# Side-chain replacements in a minibinder for ribosomal protein uS9

The target is small ribosomal subunit protein uS9 from Alphaproteobacteria.

Target sequence: MAGDAPDADAAAIAQSPSAPLREQELDAQGRAYATGRRKDATARVWIKPGKGKITINGRDQEQYFARPTLRLIINQPFGITSREGQYDVIATVRGGGLSGQAGAVKHGISQALSKFEPELRSTVKAAGFLTRDSRVVERKKYGRAKARRSFQFSKR

Starting binder: NEELEQFEKDFIEINGDSEEDKAVFRKAFEILKELGPDASDEEVAEALETIEGVSESMAIQQKYMAKVFRKMMKEAAAQ

Modelled complex:
């Protein structure tokens, strides 16, 4: 224990630019897993390195989401991170309608991608793709502390 | 063009959490259609900045949406 240099002050600073923020979170098969949600729909999503094959409920995405625009929207996480065509996705969805299910898959892909490549998490989070649970409350939150002093009634 | 309209409908339905957010996205699509496929990136960015109520996350989503929608408009015009 030699140290005690104040906790990592210099080491933490020297480390930030080059180290990943988090460790990968993969299963024994090398896939990242997450659940996604949108309105009443839920999705269980696994991603792994691949060539862009997306399977939903055991069917190719073109069969499950027949409208191509839903498929463009599901790919938003890969678009904002510049990872198109680099992952295969397997998802199971249930509940809600097709639009909600597409949103849930998008949300699950976003979370799984941030587990597979932790460096991408900040990009995905800034787009708002990681927070859909209303109990976590993405609407209030970080701006609230600055406003506490004068607008404790935030109904306006 | 039916594909353009369908993309707009699906994007707003999937990404609009409230009527306020949906209105913001609808205005963005109106601006993109008004500017047309040949507008410069700077003209698009300036026009989208006129929209009120855009959160940081919506601005990021609009950037992706504008890229895709403008590509679709260019393809439709290029017959």
């Amino acid at each position: 224990m030699a140290g005690d240099a104040p906790d990592a002050d210099a080491a933490a600073i020297a480390q930030s630019p080059s180290a990943p923020l988090r460790e990968q979170e993969l299963d024994a098969q090398g896939r990242a897993y997450a659940t996604g949600r949108r309105k009443d729909a839920t999705a269980r999503v696994w991603i792994k390195p691949g060539k862009g094959k997306i399977t939903i409920n055991g069917r190719d995405q073109e069969q499950y989401f027949a409208r191509p625009t839903l498929r463009l929207i599901i790919n938003q996480p890969f678009g904002i991170t510049s990872r198109e065509g680099q992952y295969d996705v397997i998802a199971t969805v249930r509940g809600g309608g097709l639009s909600g299910q597409a949103g849930a898959v998008k949300h699950g892909i976003s979370q799984a991608l941030s587990k597979f490549e932790p460096e991408l998490r900040s990009t995905v989070k800034a787009a708002g793709f990681l927070t859909r649970d209303s109990r976590v409350v993405e609407r209030k939150k970080y701006g609230r502390a600055k406003a506490r002093r004068s607008f404790q009634f935030s109904k306006r | 063009n039916e594909e353009l309209e369908q993309f707009e409908k699906d994007f707003i339905e999937i990404n609009g959490d409230s009527e306020e957010d949906k209105a913001v996205f609808r205005k963005a699509f109106e601006i993109l259609k008004e500017l047309g496929p040949d507008a410069s990136d700077e003209e698009v960015a300036e026009a989208l900045e006129t929209i009120e109520g855009v959160s940081e996350s919506m601005a990021i989503q609009q950037k992706y949406m504008a890229k895709v929608f403008r590509k679709m408009m260019k393809e439709a015009a290029a017959q």

All structures and effects described here come from computation, and none has been measured in the lab.

## Helix 1 and the loop after it

The first variant is Asp10→Val in binder helix 1, where the aspartate forms a salt bridge with target Arg67, hydrogen-bonds to Thr69 and lies against Thr69 and Leu70. Predicted affinity is much lower. No reliable binding arrangement emerges, probably because valine can supply neither the charge nor the hydrogen bond.

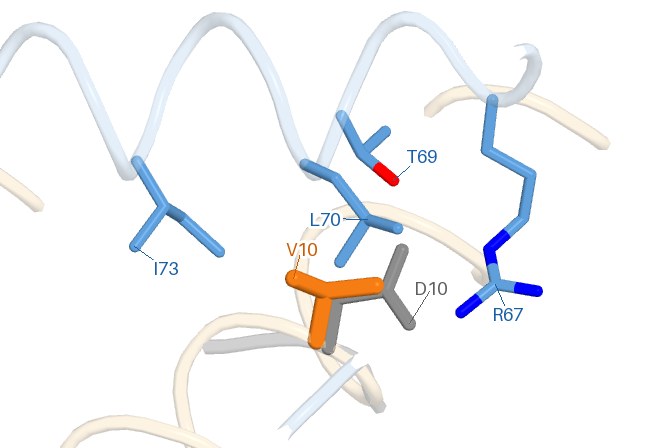
Asp10→Val near target Arg67, Thr69 and Leu70, with the old side chain gray, the new one orange and target residues blue. In every panel, a dashed line is a polar contact in that particular model; the text goes by what most predictions agree on, which may be fewer bonds.

One helical turn along comes Ile14→Trp. The isoleucine rests on target Ile73 and Ser99, while its backbone hydrogen-bonds to Arg38. This replacement is predicted to be strongly deleterious. The model cannot place the binder with confidence, which suggests that an indole ring is too bulky here.

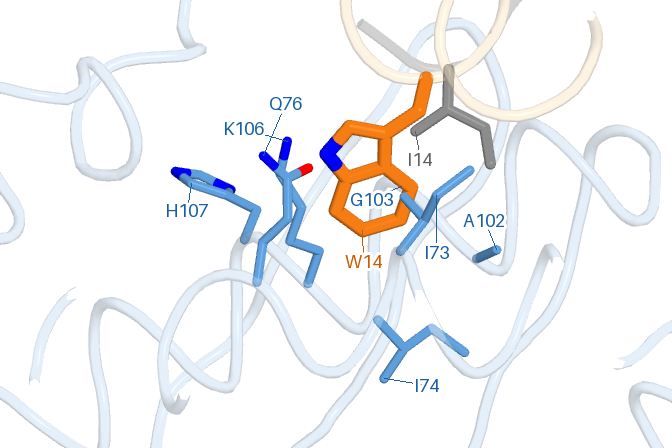
Ile14→Trp overlaid on the earlier complex, with target Ile73, Gln76 and Lys106.

In the following loop, Asp17→Val removes a carboxylate that pairs with target Arg38 and Arg132. Predicted binding is essentially unchanged. Valine only grazes those arginines and Asp133, so the salt bridges seem dispensable, as exposed ones often are when water competes for the charges.

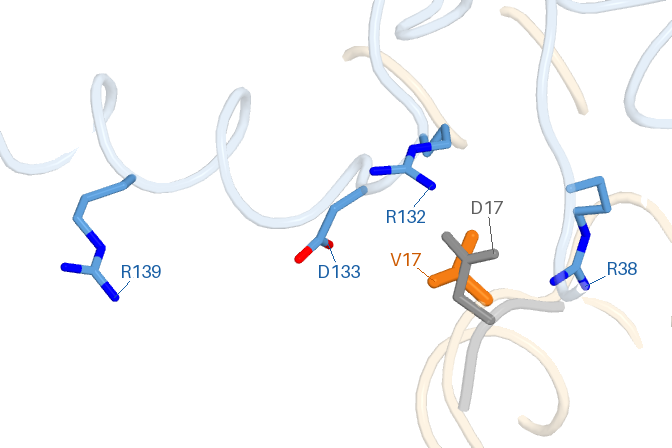
Asp17→Val beside target Arg38, Arg132 and Asp133.

Phe11→Tyr adds a hydroxyl to a helix 1 ring that leans on target Ile73. The change is predicted to be neutral. Tyrosine keeps that contact and finds no new partner, while binder Tyr64 loses its hydrogen bond to the backbone of target Leu72.

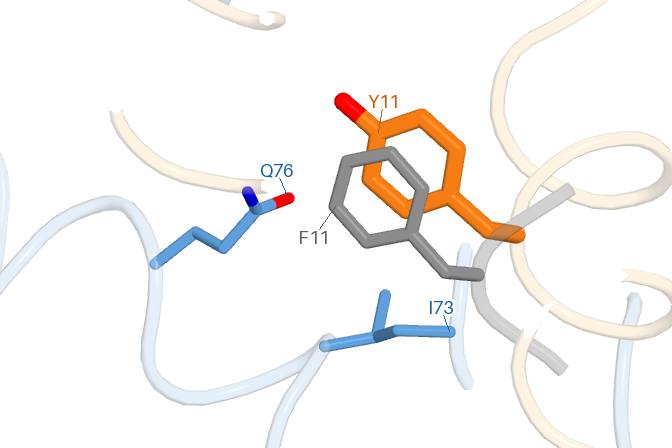
Phe11→Tyr with target Ile73 and Gln76.

## Helix 4 and the target's helical surface

Tyr64→Gln replaces a helix 4 ring that covers target Gln76 and Gly79 and hydrogen-bonds to the Leu72 backbone. It is predicted to be tolerated, with no gain. The binder shifts, and glutamine hydrogen-bonds to the Gln76 backbone and touches Gln76 and Ile80, while binder Phe11 and Ser57 lose their contacts with target Ile73 and Ala127, respectively. The new interactions may roughly offset the lost ones.

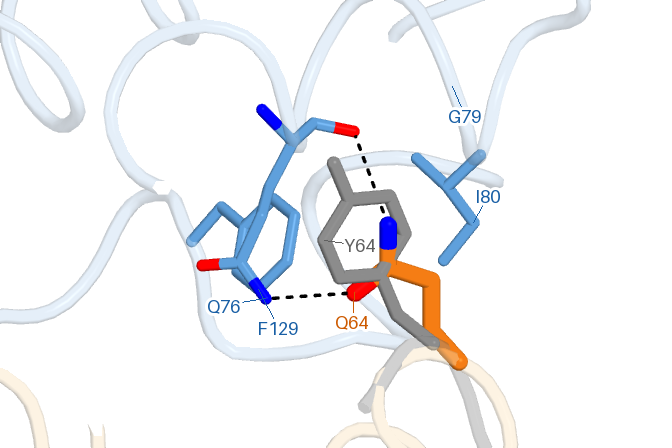
Tyr64→Gln with target Gln76, Gly79 and Ile80.

Near the start of the same helix, Ser57→Asn enlarges a residue that sits against target Ala127. Predicted affinity stays about level. Asparagine reaches Gly128 as well, but that extra touch apparently adds little.

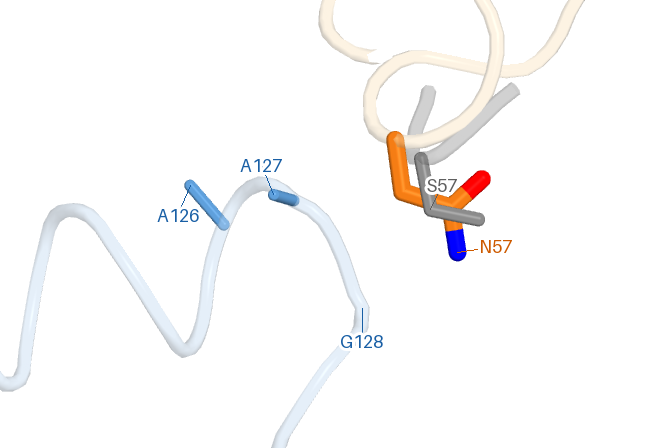
Ser57→Asn beside target Ala127 and Gly128.

## Around target Arg38 and Ile73

Glu13→Gln takes the charge off a helix 1 residue that forms a salt bridge with target Lys39 and a backbone hydrogen bond with Arg38. The modelled interface is about as good as before. The backbone bond survives and the salt bridge goes, implying that this charge pair contributes little.

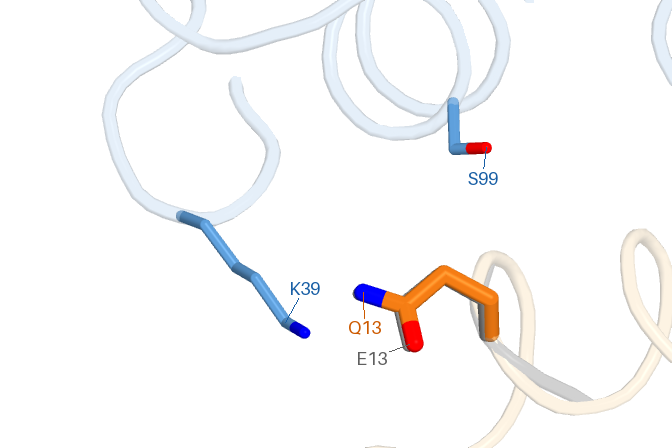
Glu13→Gln near target Lys39 and Ser99.

Gly16→Ala adds a methyl group in the binder loop, where glycine's backbone hydrogen-bonds to target Arg38. Predicted binding is improved, and this variant becomes the best design so far. Alanine makes the same bond and no new contact. One possible explanation is that it restricts the flexible loop to a shape suited to meeting Arg38.

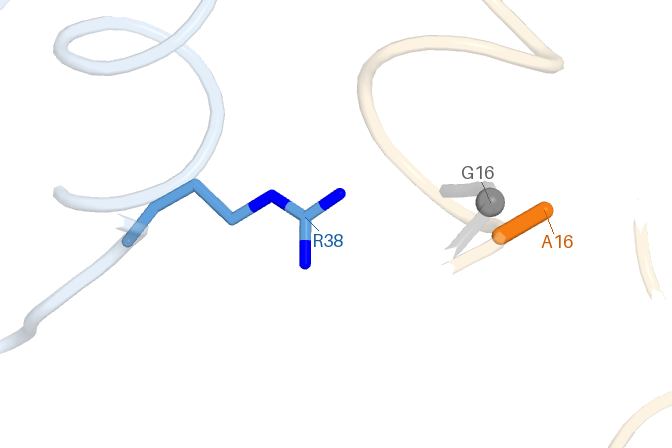
Gly16→Ala next to target Arg38.

With Ala16 in place, Asp10→Ile again alters the binder residue that engages target Arg67, Thr69 and Leu70. The modelled interface deteriorates. Isoleucine nestles against Thr69, Leu70 and Ile73, but the salt bridge and hydrogen bond are gone, and binder Phe11 slips off Ile73. Taken with the valine result, this suggests that hydrophobic contact cannot substitute for the carboxylate's polar interactions.

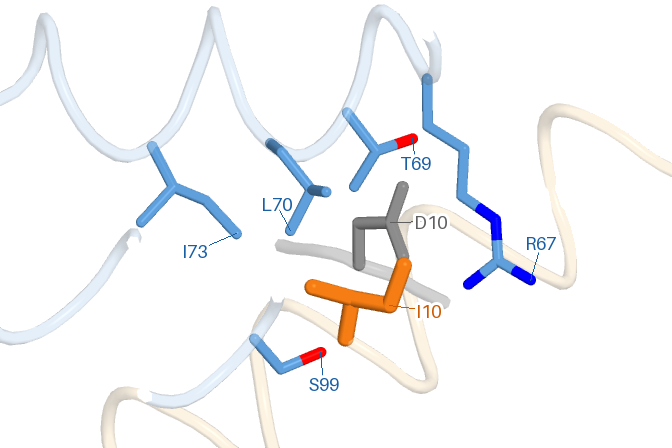
Asp10→Ile among target Arg67, Thr69, Leu70 and Ile73.

Ile14→Phe puts a ring in place of the branched binder side chain lying on target Ile73 and Ser99. Predicted affinity is lower. Phenylalanine retains only the Ile73 contact, losing even the backbone bond to Arg38, and binder Gln6, Asp10 and Phe11 lose their packing against target Arg67, Leu70 and Ile73, respectively. As with tryptophan, the ring seems a poor fit, here disturbing how helix 1 sits.

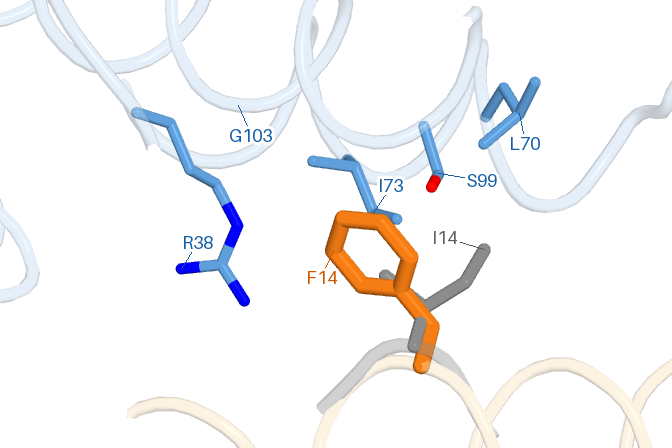
Ile14→Phe with target Arg38, Ile73 and Ser99.

## The target's 126–135 stretch

In binder helix 4, Gln61→Trp replaces an amide that hydrogen-bonds to the backbone of target Ala127 and lies against Phe129. This is predicted to be severely damaging. With no trustworthy complex to inspect, the cause is uncertain, but crowding by the rigid indole is plausible, perhaps compounded by loss of the hydrogen bond.

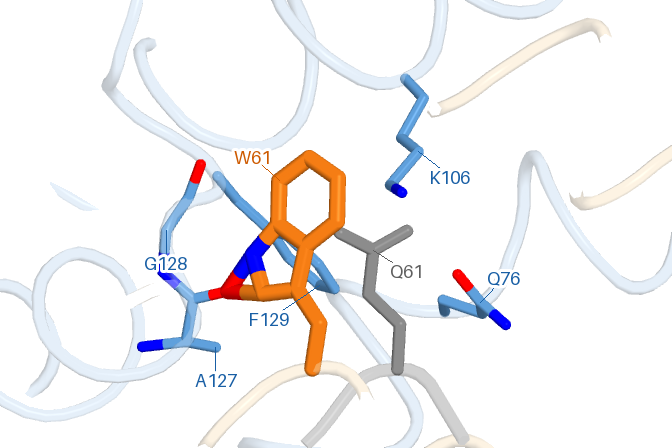
Gln61→Trp near target Ala127, Gly128 and Phe129.

Asp17→Leu returns to the binder loop, where the aspartate now pairs with target Arg38 but also sits near the like-charged Asp133. The replacement is predicted to be neutral. Leucine merely brushes Arg38 and Arg132, and binder Asn15 picks up a hydrogen bond to target Gln76. Attraction and repulsion may be lost together, and, as with valine, the charge appears unnecessary.

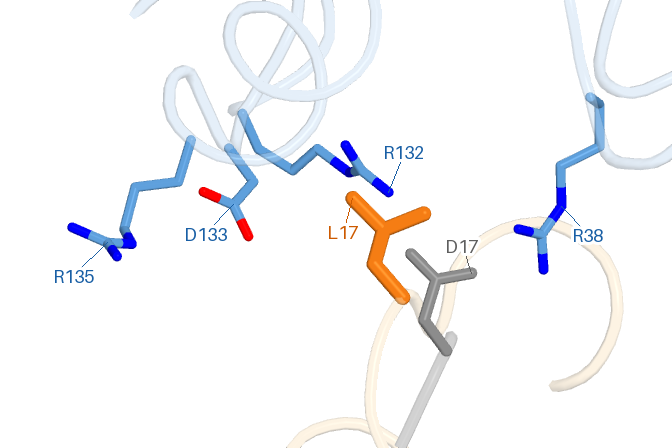
Asp17→Leu beside target Arg38, Arg132 and Asp133.

Ile60→Ala trims a helix 4 side chain that contacts target Ala126 and Ala127. Predicted binding is little changed. Alanine still touches Ala127; binder Gln61 loses its hydrogen bond to that residue, and binder Asp17 no longer sits close to target Asp133. Bulk at position 60 therefore seems optional, and the Gln61 bond alone may not explain the effect of tryptophan at 61.

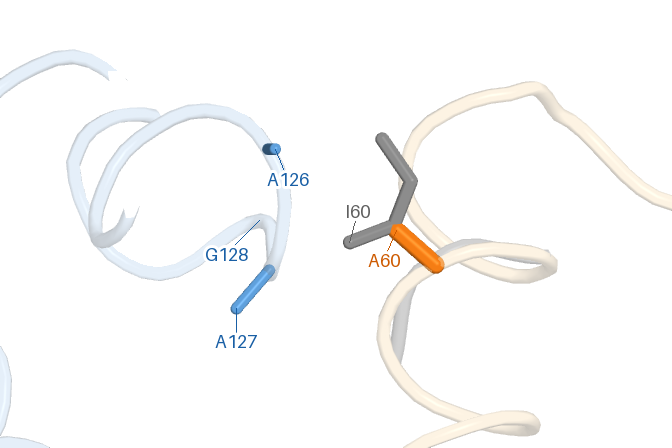
Ile60→Ala facing target Ala126, Ala127 and Gly128.

## Helices 1 and 4 near target residues 69–80

Lys9→Leu changes a helix 1 residue with no persistent target contact. Predicted affinity is much higher, so Leu9 joins Ala16 in the best design so far. Leucine makes no steady contact either, and the only addition is binder Gln6 settling against target Thr69. The contacts do not account for so large a gain. Leucine might stabilize the helix, or removing a positive charge might help against this basic target.

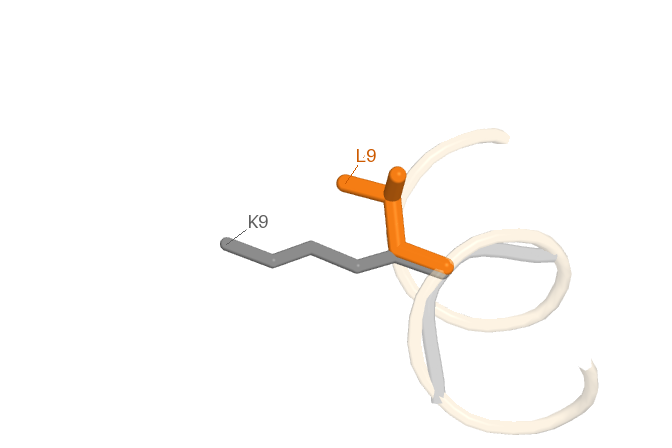
Lys9→Leu, with no target residue close enough to be drawn.

Tyr64→Trp enlarges the helix 4 ring, which at this stage rests on target Gln76 and hydrogen-bonds to the Leu72 backbone. The replacement is predicted to be highly advantageous and is carried into the best design so far. Tryptophan spreads over Leu72, Gln76, Gly79 and Ile80, although the hydrogen bond is lost and binder Val68 no longer touches Leu72. Since glycine has no side chain, Gly79 probably leaves room for a broad ring to bury more surface than tyrosine or glutamine can.

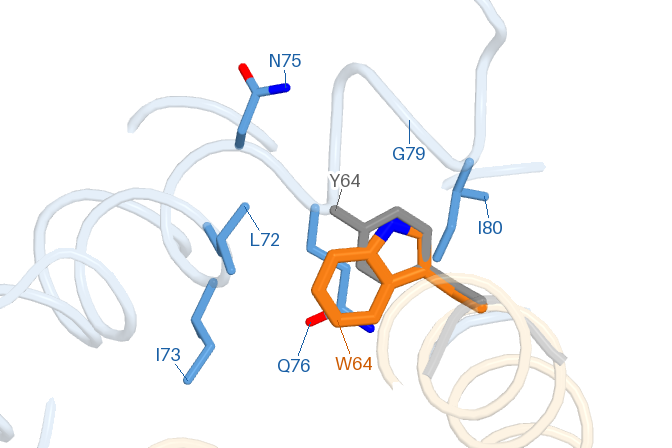
Tyr64→Trp against target Leu72, Gln76, Gly79 and Ile80.

Phe11→Tyr is now made alongside Ala16, Leu9 and Trp64, in a binder whose phenylalanine only skims target Ile73 and Gln76. Predicted binding is reduced, so Phe11 stays. Tyrosine packs against Ile73, but elsewhere binder Asp21 loses a salt bridge to target Lys140, and binder Gly53 loses a backbone hydrogen bond to Lys141. Why those contacts respond is unclear, but a replacement predicted to be neutral in one background can evidently be costly in another.

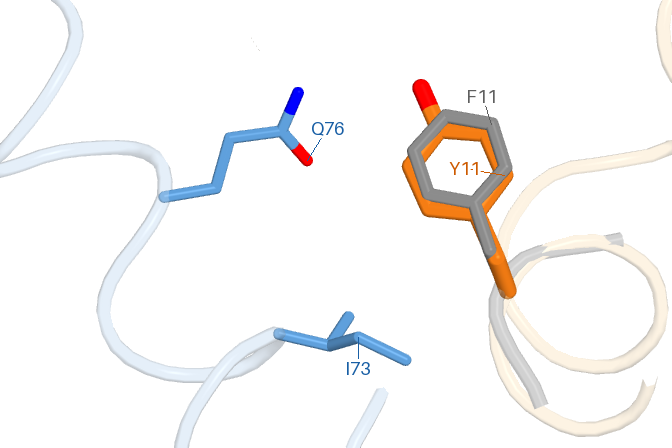
Phe11→Tyr in the Trp64 binder, with target Ile73 and Gln76.

## What the predictions favor against uS9

The best design overall combines Lys9→Leu, Gly16→Ala and Tyr64→Trp. Its interface is modelled with confidence, and its predicted binding is far better than the starting binder's.

Final binder: NEELEQFELDFIEINADSEEDKAVFRKAFEILKELGPDASDEEVAEALETIEGVSESMAIQQKWMAKVFRKMMKEAAAQ

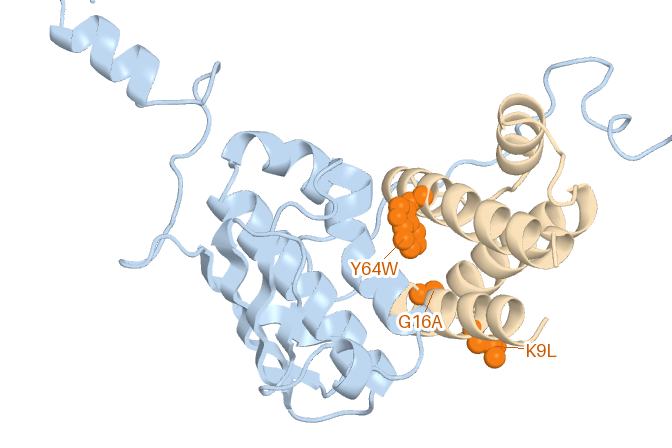
The final complex, with the target pale blue, the binder pale orange and the replaced side chains as orange spheres.

The predictions favor an interface carried by binder helices 1 and 4. Position 10 suits aspartate, which engages target Arg67 and Thr69, and position 14 suits a compact aliphatic side chain against Ile73 and Ser99. Glutamine is preferred at 61, beside target Ala127 and Phe129, and tryptophan at 64, across Leu72, Gln76, Gly79 and Ile80. Leu9 and Ala16 appear to help indirectly.

In the final model, binder Glu20, Asp21, Glu46 and Glu49 also pair with basic residues in the target's 140–149 segment, though no variant probes them directly. The replacements tried at binder positions 13, 17, 57 and 60 make little predicted difference. The predictions argue against hydrophobic replacements for Asp10, aromatic rings at 14, tryptophan at 61 and, in the final background, tyrosine at 11.